# Reading the interface between a minibinder and a cupin domain

The starting design is a 63-residue minibinder whose two helices, joined by a loop, lie across the strands and neighbouring loops of its target, a cupin type-2 domain-containing protein from a marine metagenome. All structures and binding changes described here are computational predictions, not experimental observations.

Target sequence: MTEPKDLPYTIRGRELIARTDGLKVQILTLAAGEEIPWHSHTIIDDDFFCMEGPMIIETRRPGGAQQLKPGQTFKVPSGQPHRVTGVVGGSCRFLLVQGIGEHDWVPE

Starting binder sequence: NRLDLERRLSQLEKQVRLILAKAKRRAGIDRGYVSPEKRKAFDKFAASVLESIRKRLEEEAAQ

The two are predicted to dock like this:
Amino acid sequence: MTEPKDLPYTIRGRELIARTDGLKVQILTLAAGEEIPWHSHTIIDDDFFCMEGPMIIETRRPGGAQQLKPGQTFKVPSGQPHRVTGVVGGSCRFLLVQGIGEHDWVPE
Amino acid sequence: NRLDLERRLSQLEKQVRLILAKAKRRAGIDRGYVSPEKRKAFDKFAASVLESIRKRLEEEAAQ
């Protein structure tokens, strides 16, 4: 299991709400100018629920950019590279749910 | 055995529902001043997460 101190980025806030072998639920806060860099997960999907935004989830294979306002959601399937930012480099806050399987963090 | 799978799925769903209810509280969605629209959006999200977990477990059991 990848621990926050081992990740190659720093964000304003990361609150662990719960963790079990079928779920990991966190609230993440990105201050202005912060990002979660391009990465993927080999097994688990990421489910995003925007709490404060807008936020952007960029993807590759296929390429895309999903803008989320508060209350909007997006799923990134396992294996898909993605990057998370606030719109125009602004701040954002979201709930991240990671599902069944081993949790890793693969730099892309 | 399908009956054992259904018991395991039911137990996991209960656990996941409790975790998502905790997430709703920590996200402030269940506060009295939060709009019904935000509560509905969260409930829809939680249902979608549960459905994804259920599908994953069913796929694993079908192997």

On helix 1, binder I19 rests against target A18, T20 and V25. Binder K22 hydrogen-bonds to the backbone of target I17, and binder R26 forms a salt bridge with target E15. On helix 2, binder F42 meets target F49 and L95, while binder F45 covers a broad patch of strand surface. Each trial mutates the parent sequence, meaning the best design so far.

## Helix 1 and the strand around target I17

Trial 1 changes Q to V at position 15 and R to F at position 26, both in helix 1. Predicted affinity is much lower. Valine sits closer to target T20, and phenylalanine lies against target I17 and I27, but the salt bridge to target E15 is gone. Nonpolar contact may be a poor substitute for that charge pair, though the two mutations cannot be judged separately.

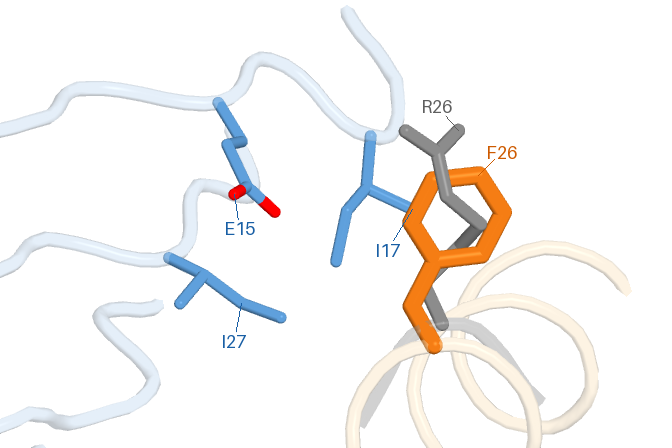
R to F at position 26 beside target E15, I17 and I27, with the old side chain in gray, the new one in orange and target residues in blue. These views use one predicted model apiece and draw its polar contacts as dashes; the description keeps to bonds found in a majority of the models.

Trial 2 combines R to F at position 26, A to L at position 41 and R to W at position 56. The set is predicted to weaken binding greatly. It removes the charge that pairs with target E15 and adds bulk to helix 2 near target G71 and I100. The variant cannot be placed reliably on the target, so its contacts offer no explanation. The starting design remains the parent sequence.

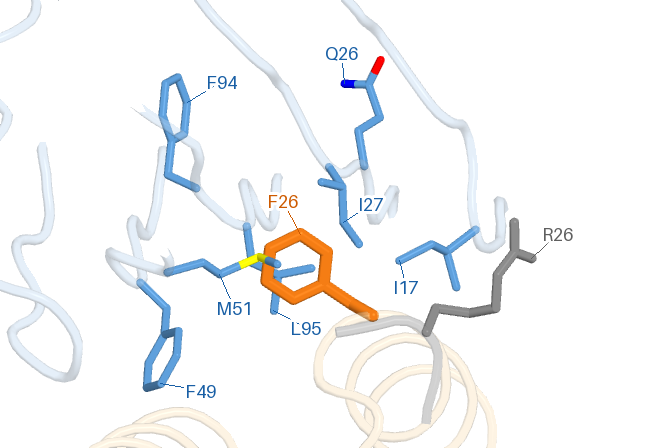
R to F at position 26, with the variant laid onto the parent's pose, near target I17, I27, F49, M51 and L95.

## Helix 2 and the surface around target F49

In trial 3, helix 2 receives K to L at position 38 and F to Y at position 42. Predicted affinity is higher, and this variant becomes the parent sequence. Where lysine only grazes target P70, leucine settles against both P70 and F49. Tyrosine keeps an aromatic ring on target F49, although it loses target L95. Fuller coverage of this nonpolar patch could explain the gain, but neither mutation is tested alone.

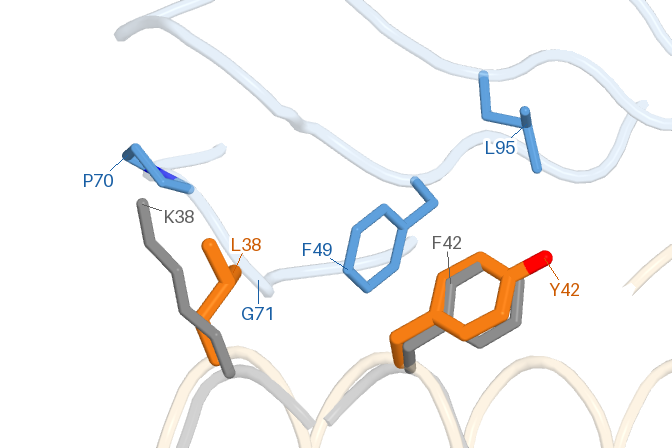
K to L at position 38 and F to Y at position 42, with target F49, P70, G71 and L95.

Trial 4 makes three mutations: K to F at position 22, L to M at position 38 and Y to L at position 42. Together they are predicted to be very harmful. Phenylalanine still touches target I17 but cannot donate lysine's hydrogen bond to its backbone. Binder M38 and L42 both reach target F49, yet binder A27 and I29 lose their contacts with target M51 and F49, respectively. The damage may therefore be spread across the interface.

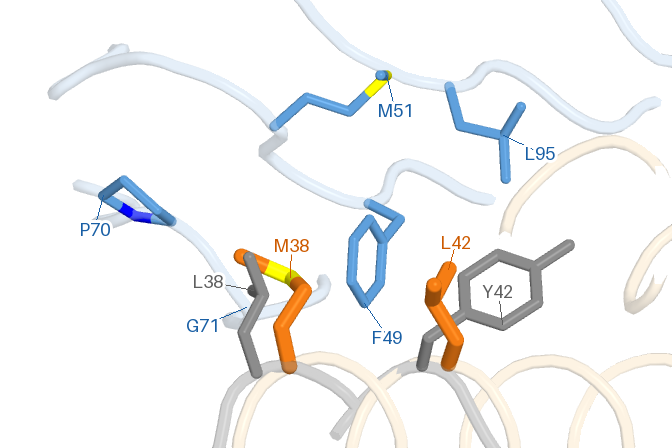
L to M at position 38 and Y to L at position 42, with target F49, M51, P70, G71 and L95.

Trial 5 introduces L to M at position 12, I to W at position 29 and A to N at position 41, and predicted affinity falls. The tryptophan, in the binder's loop, reaches target M51 as well as F49, and asparagine adds a hydrogen bond to the backbone of target G71. Methionine finds no lasting partner, and binder L38 loses target P70. These mixed changes point to no clear cause, and they show that new contacts need not improve a design.

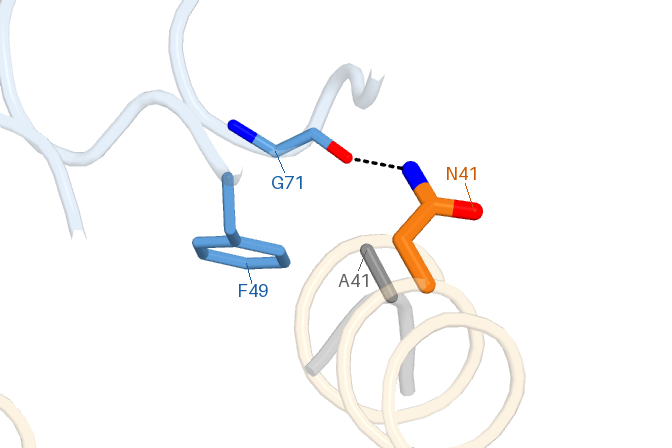
A to N at position 41, next to target F49 and G71.

Trial 6 pairs A to R at position 41 with Y to Q at position 42. Binding is predicted to be far weaker. In the parent sequence these residues lie against target G71 and F49, but the variant has no dependable pose. Arginine may be too large for the alanine's place, or glutamine may be a poor replacement for a ring on a nonpolar surface.

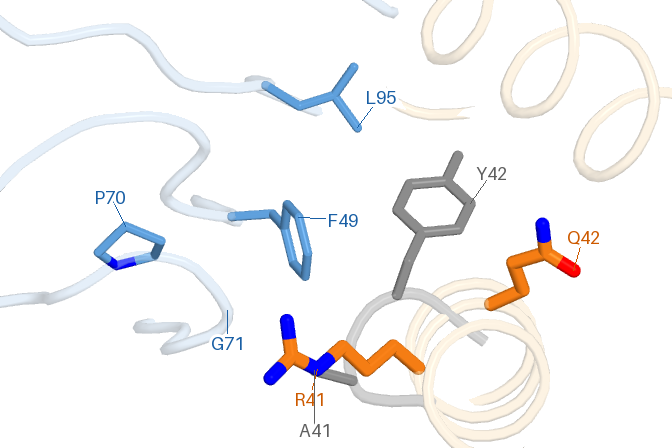
A to R at position 41 and Y to Q at position 42, laid onto the parent's pose beside target F49, P70, G71 and L95.

Trial 7 changes only F to L at position 45, and predicted affinity drops sharply. The phenylalanine spans target D47, F48, F49, T73, L95 and V97, whereas leucine retains just F49 and T73. New hydrogen bonds from binder S48 to target D47 and K75 do not make up the difference. Because this mutation stands alone, it is good evidence that the patch favors a broad, flat ring over a smaller branched side chain.

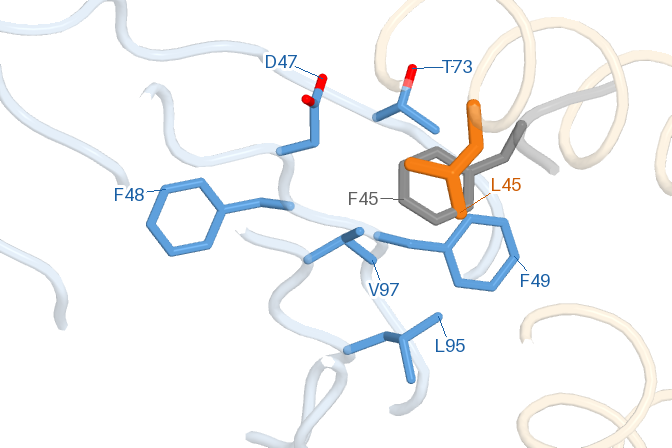
F to L at position 45, among target D47, F48, F49, T73, L95 and V97.

## Along the two helices

Trial 8 alters helix 1 with K to L at position 22 and A to V at position 23. The pair is predicted to be harmful. Valine fits more closely than alanine against target I17, V25 and L95, but leucine gives up both the packing and the backbone hydrogen bond that lysine makes with target I17. That loss plausibly outweighs the added contact.

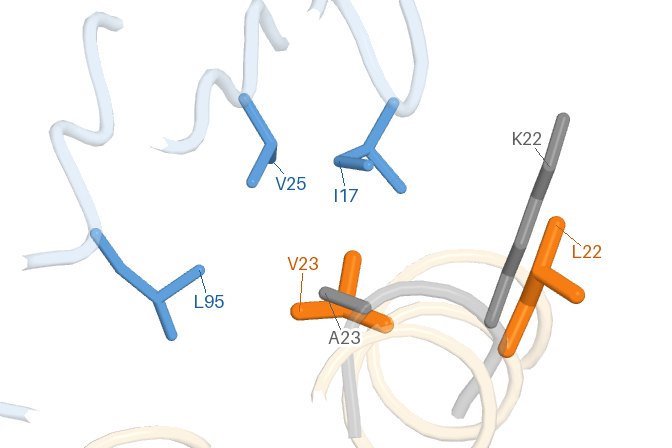
K to L at position 22 and A to V at position 23, with target I17, V25 and L95.

Trial 9, V to A at position 16, is predicted to strengthen binding, and the mutation joins the parent sequence. Either side chain only brushes target L23, so direct contact does not explain the result. Elsewhere, binder I19, Y42 and V49 gain contacts with target T20, L95 and L23, respectively, while binder F45 loses target L95 and binder R56 loses a hydrogen bond to the backbone of target I100. A smaller residue in helix 1 may let the binder settle differently.

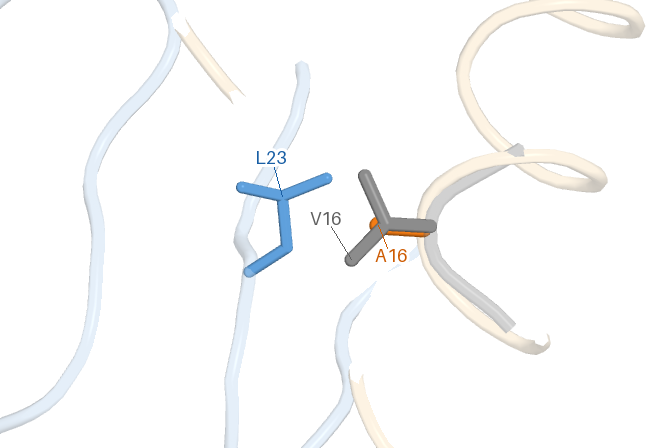
V to A at position 16, near target L23.

Trial 10 brings together Q to P at position 15, R to I at position 26 and L to E at position 57. The result is a much lower predicted affinity. Proline touches target T20 but tends to disrupt helices. Isoleucine stays on target I17 without the salt bridge to target E15, and glutamate gives up leucine's contact with target I100. Any of the three could contribute.

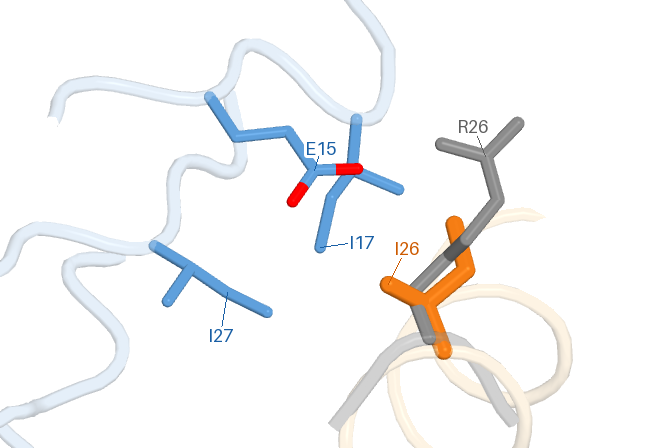
R to I at position 26, with target E15, I17 and I27.

Trial 11 changes E to Q at position 60 and is predicted to be harmless. Both residues, near the end of helix 2, make only glancing contact with target I100, so the charge here seems to matter little. With no clear gain, the parent sequence keeps its glutamate.

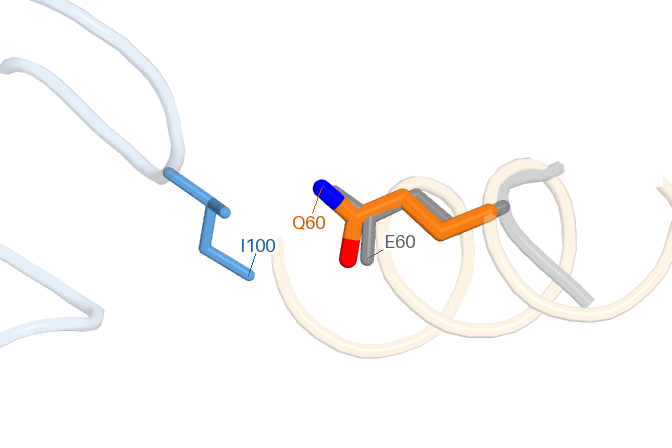
E to Q at position 60, near target I100.

Trial 12 combines A to Y at position 16, A to E at position 27 and Y to I at position 42. These are predicted to weaken binding severely. The new tyrosine finds no stable contact. Glutamate trades alanine's packing against target M51 for a salt bridge with target R93, but it also approaches target E52, which may repel it. Isoleucine keeps target F49 and loses L95, while binder A23 loses target I17 and L95. The new charge pair apparently cannot offset the other changes.

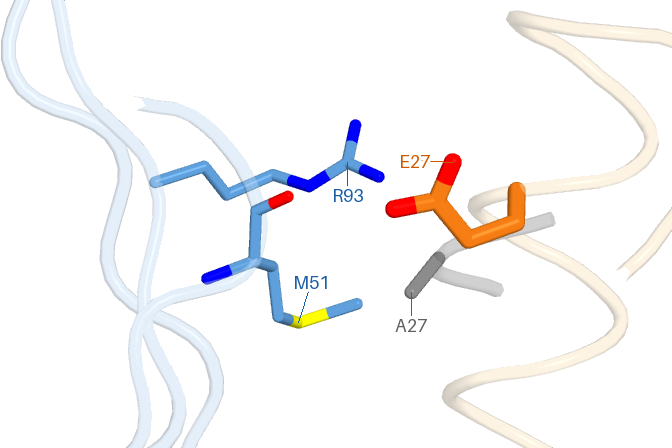
A to E at position 27 beside target M51 and R93, with the old binder laid onto the new pose.

## The target loops at T20 and P70

Trial 13, Q to E at position 15, leaves predicted affinity about the same. The binder's new glutamate lies against target T20, which the glutamine only skims, but the closer approach brings no evident benefit. The mutation is not carried forward.

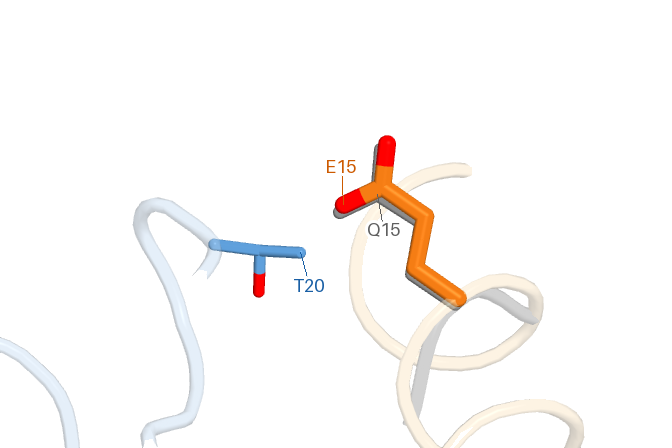
Q to E at position 15, next to target T20.

Trial 14 makes L to I at position 12, I to D at position 19 and I to V at position 53. The combination is predicted to be helpful, and all three enter the parent sequence. Aspartate gives up target L23 and V25 but stays against A18 and T20, adding a hydrogen bond to T20. Binder residue 12 shifts from target G22 to D21, and binder V53, A16 and L20 close in on target L23. The arrangement seems to suit a loop that offers both a hydroxyl group and a nonpolar side chain, although this trial cannot apportion the credit.

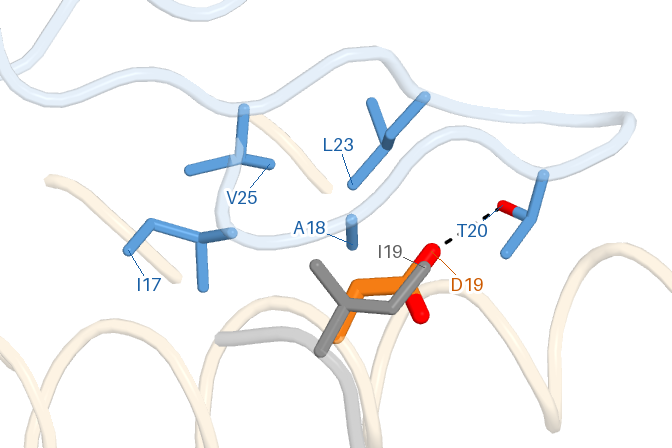
I to D at position 19, with target I17, A18, T20, L23 and V25.

In trial 15, D to Q at position 19 lowers predicted affinity. Glutamine also hydrogen-bonds to target T20 and even reaches target L23, so having that bond is not enough to explain the preference for aspartate. Its shorter reach or negative charge may matter. Elsewhere, binder Q15, Y42 and V49 lose contact with target T20, L95 and V97, respectively.

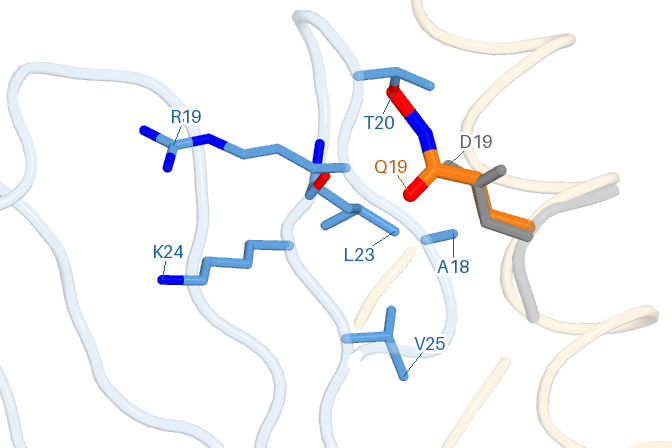
D to Q at position 19, with target A18, T20, L23 and V25.

Trial 16 changes L to R at position 38, with essentially no effect on predicted binding, and leucine stays. Arginine leans on target P70, whereas leucine in this parent sequence lies against target F49. Such tolerance hints that the gain in trial 3 may not depend on a nonpolar residue here.

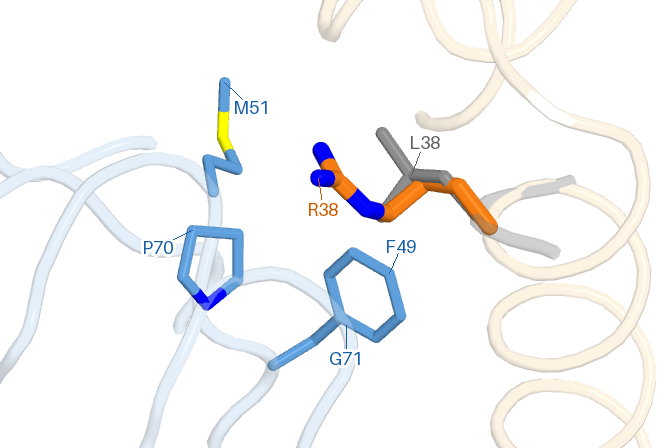
L to R at position 38, with target F49, M51, P70 and G71.

Trial 17 restores a starting residue through D to I at position 19, and predicted affinity is lower. Isoleucine regains target V25 but has no side-chain group that can hydrogen-bond to target T20. This reversal isolates one mutation from trial 14 and supports a contribution from the aspartate itself, at least alongside binder I12 and V53.

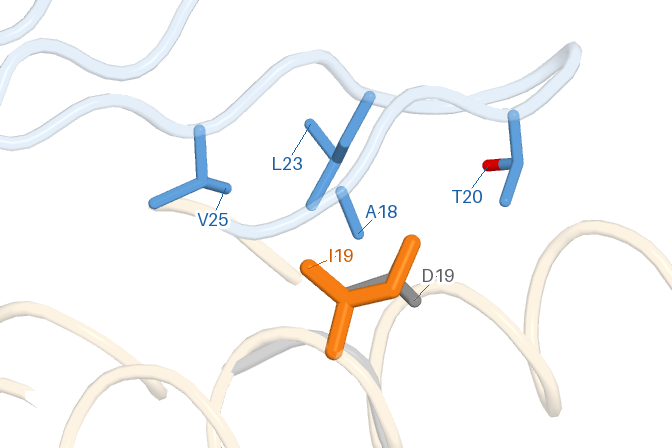
D to I at position 19, with target A18, T20, L23 and V25.

## The whole interface

The best design is the one from trial 14, with a much higher predicted affinity than the start. It carries L to I at position 12, V to A at position 16, I to D at position 19, K to L at position 38, F to Y at position 42 and I to V at position 53, and its interface is predicted with confidence.

Final binder sequence: NRLDLERRLSQIEKQARLDLAKAKRRAGIDRGYVSPELRKAYDKFAASVLESVRKRLEEEAAQ

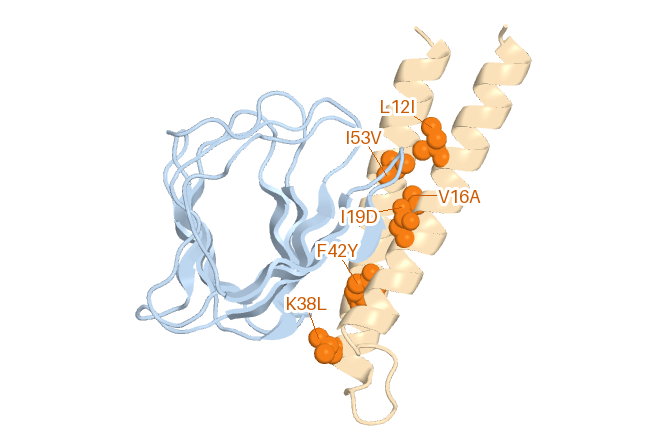
The final complex, with the target in pale blue, the binder in pale orange and side chains that differ from the start as orange spheres.

The predictions favor a binder that covers the target's strands with aromatic rings from helix 2 and makes specific polar contacts from helix 1. Single mutations give the clearest guidance. Binder position 45 favors phenylalanine over leucine on the patch around target F49 and V97. Position 19 favors aspartate beside target T20, over either glutamine or isoleucine, and position 16 favors the small alanine over valine near target L23.

Evidence from combined mutations is less certain. It favors keeping binder R26 for the salt bridge to target E15, binder K22 for the hydrogen bond to the backbone of target I17, and an aromatic residue at binder position 42 against target F49. In the final model, nonpolar binder residues L20, V49 and V53 also gather around target L23. Binder positions 15, 38 and 60 have some freedom, accepting glutamate, arginine and glutamine, respectively. The predictions argue against shrinking F45 to leucine and, more tentatively, against trading the polar contacts of helix 1 for nonpolar ones, enlarging A41 or placing proline within helix 1.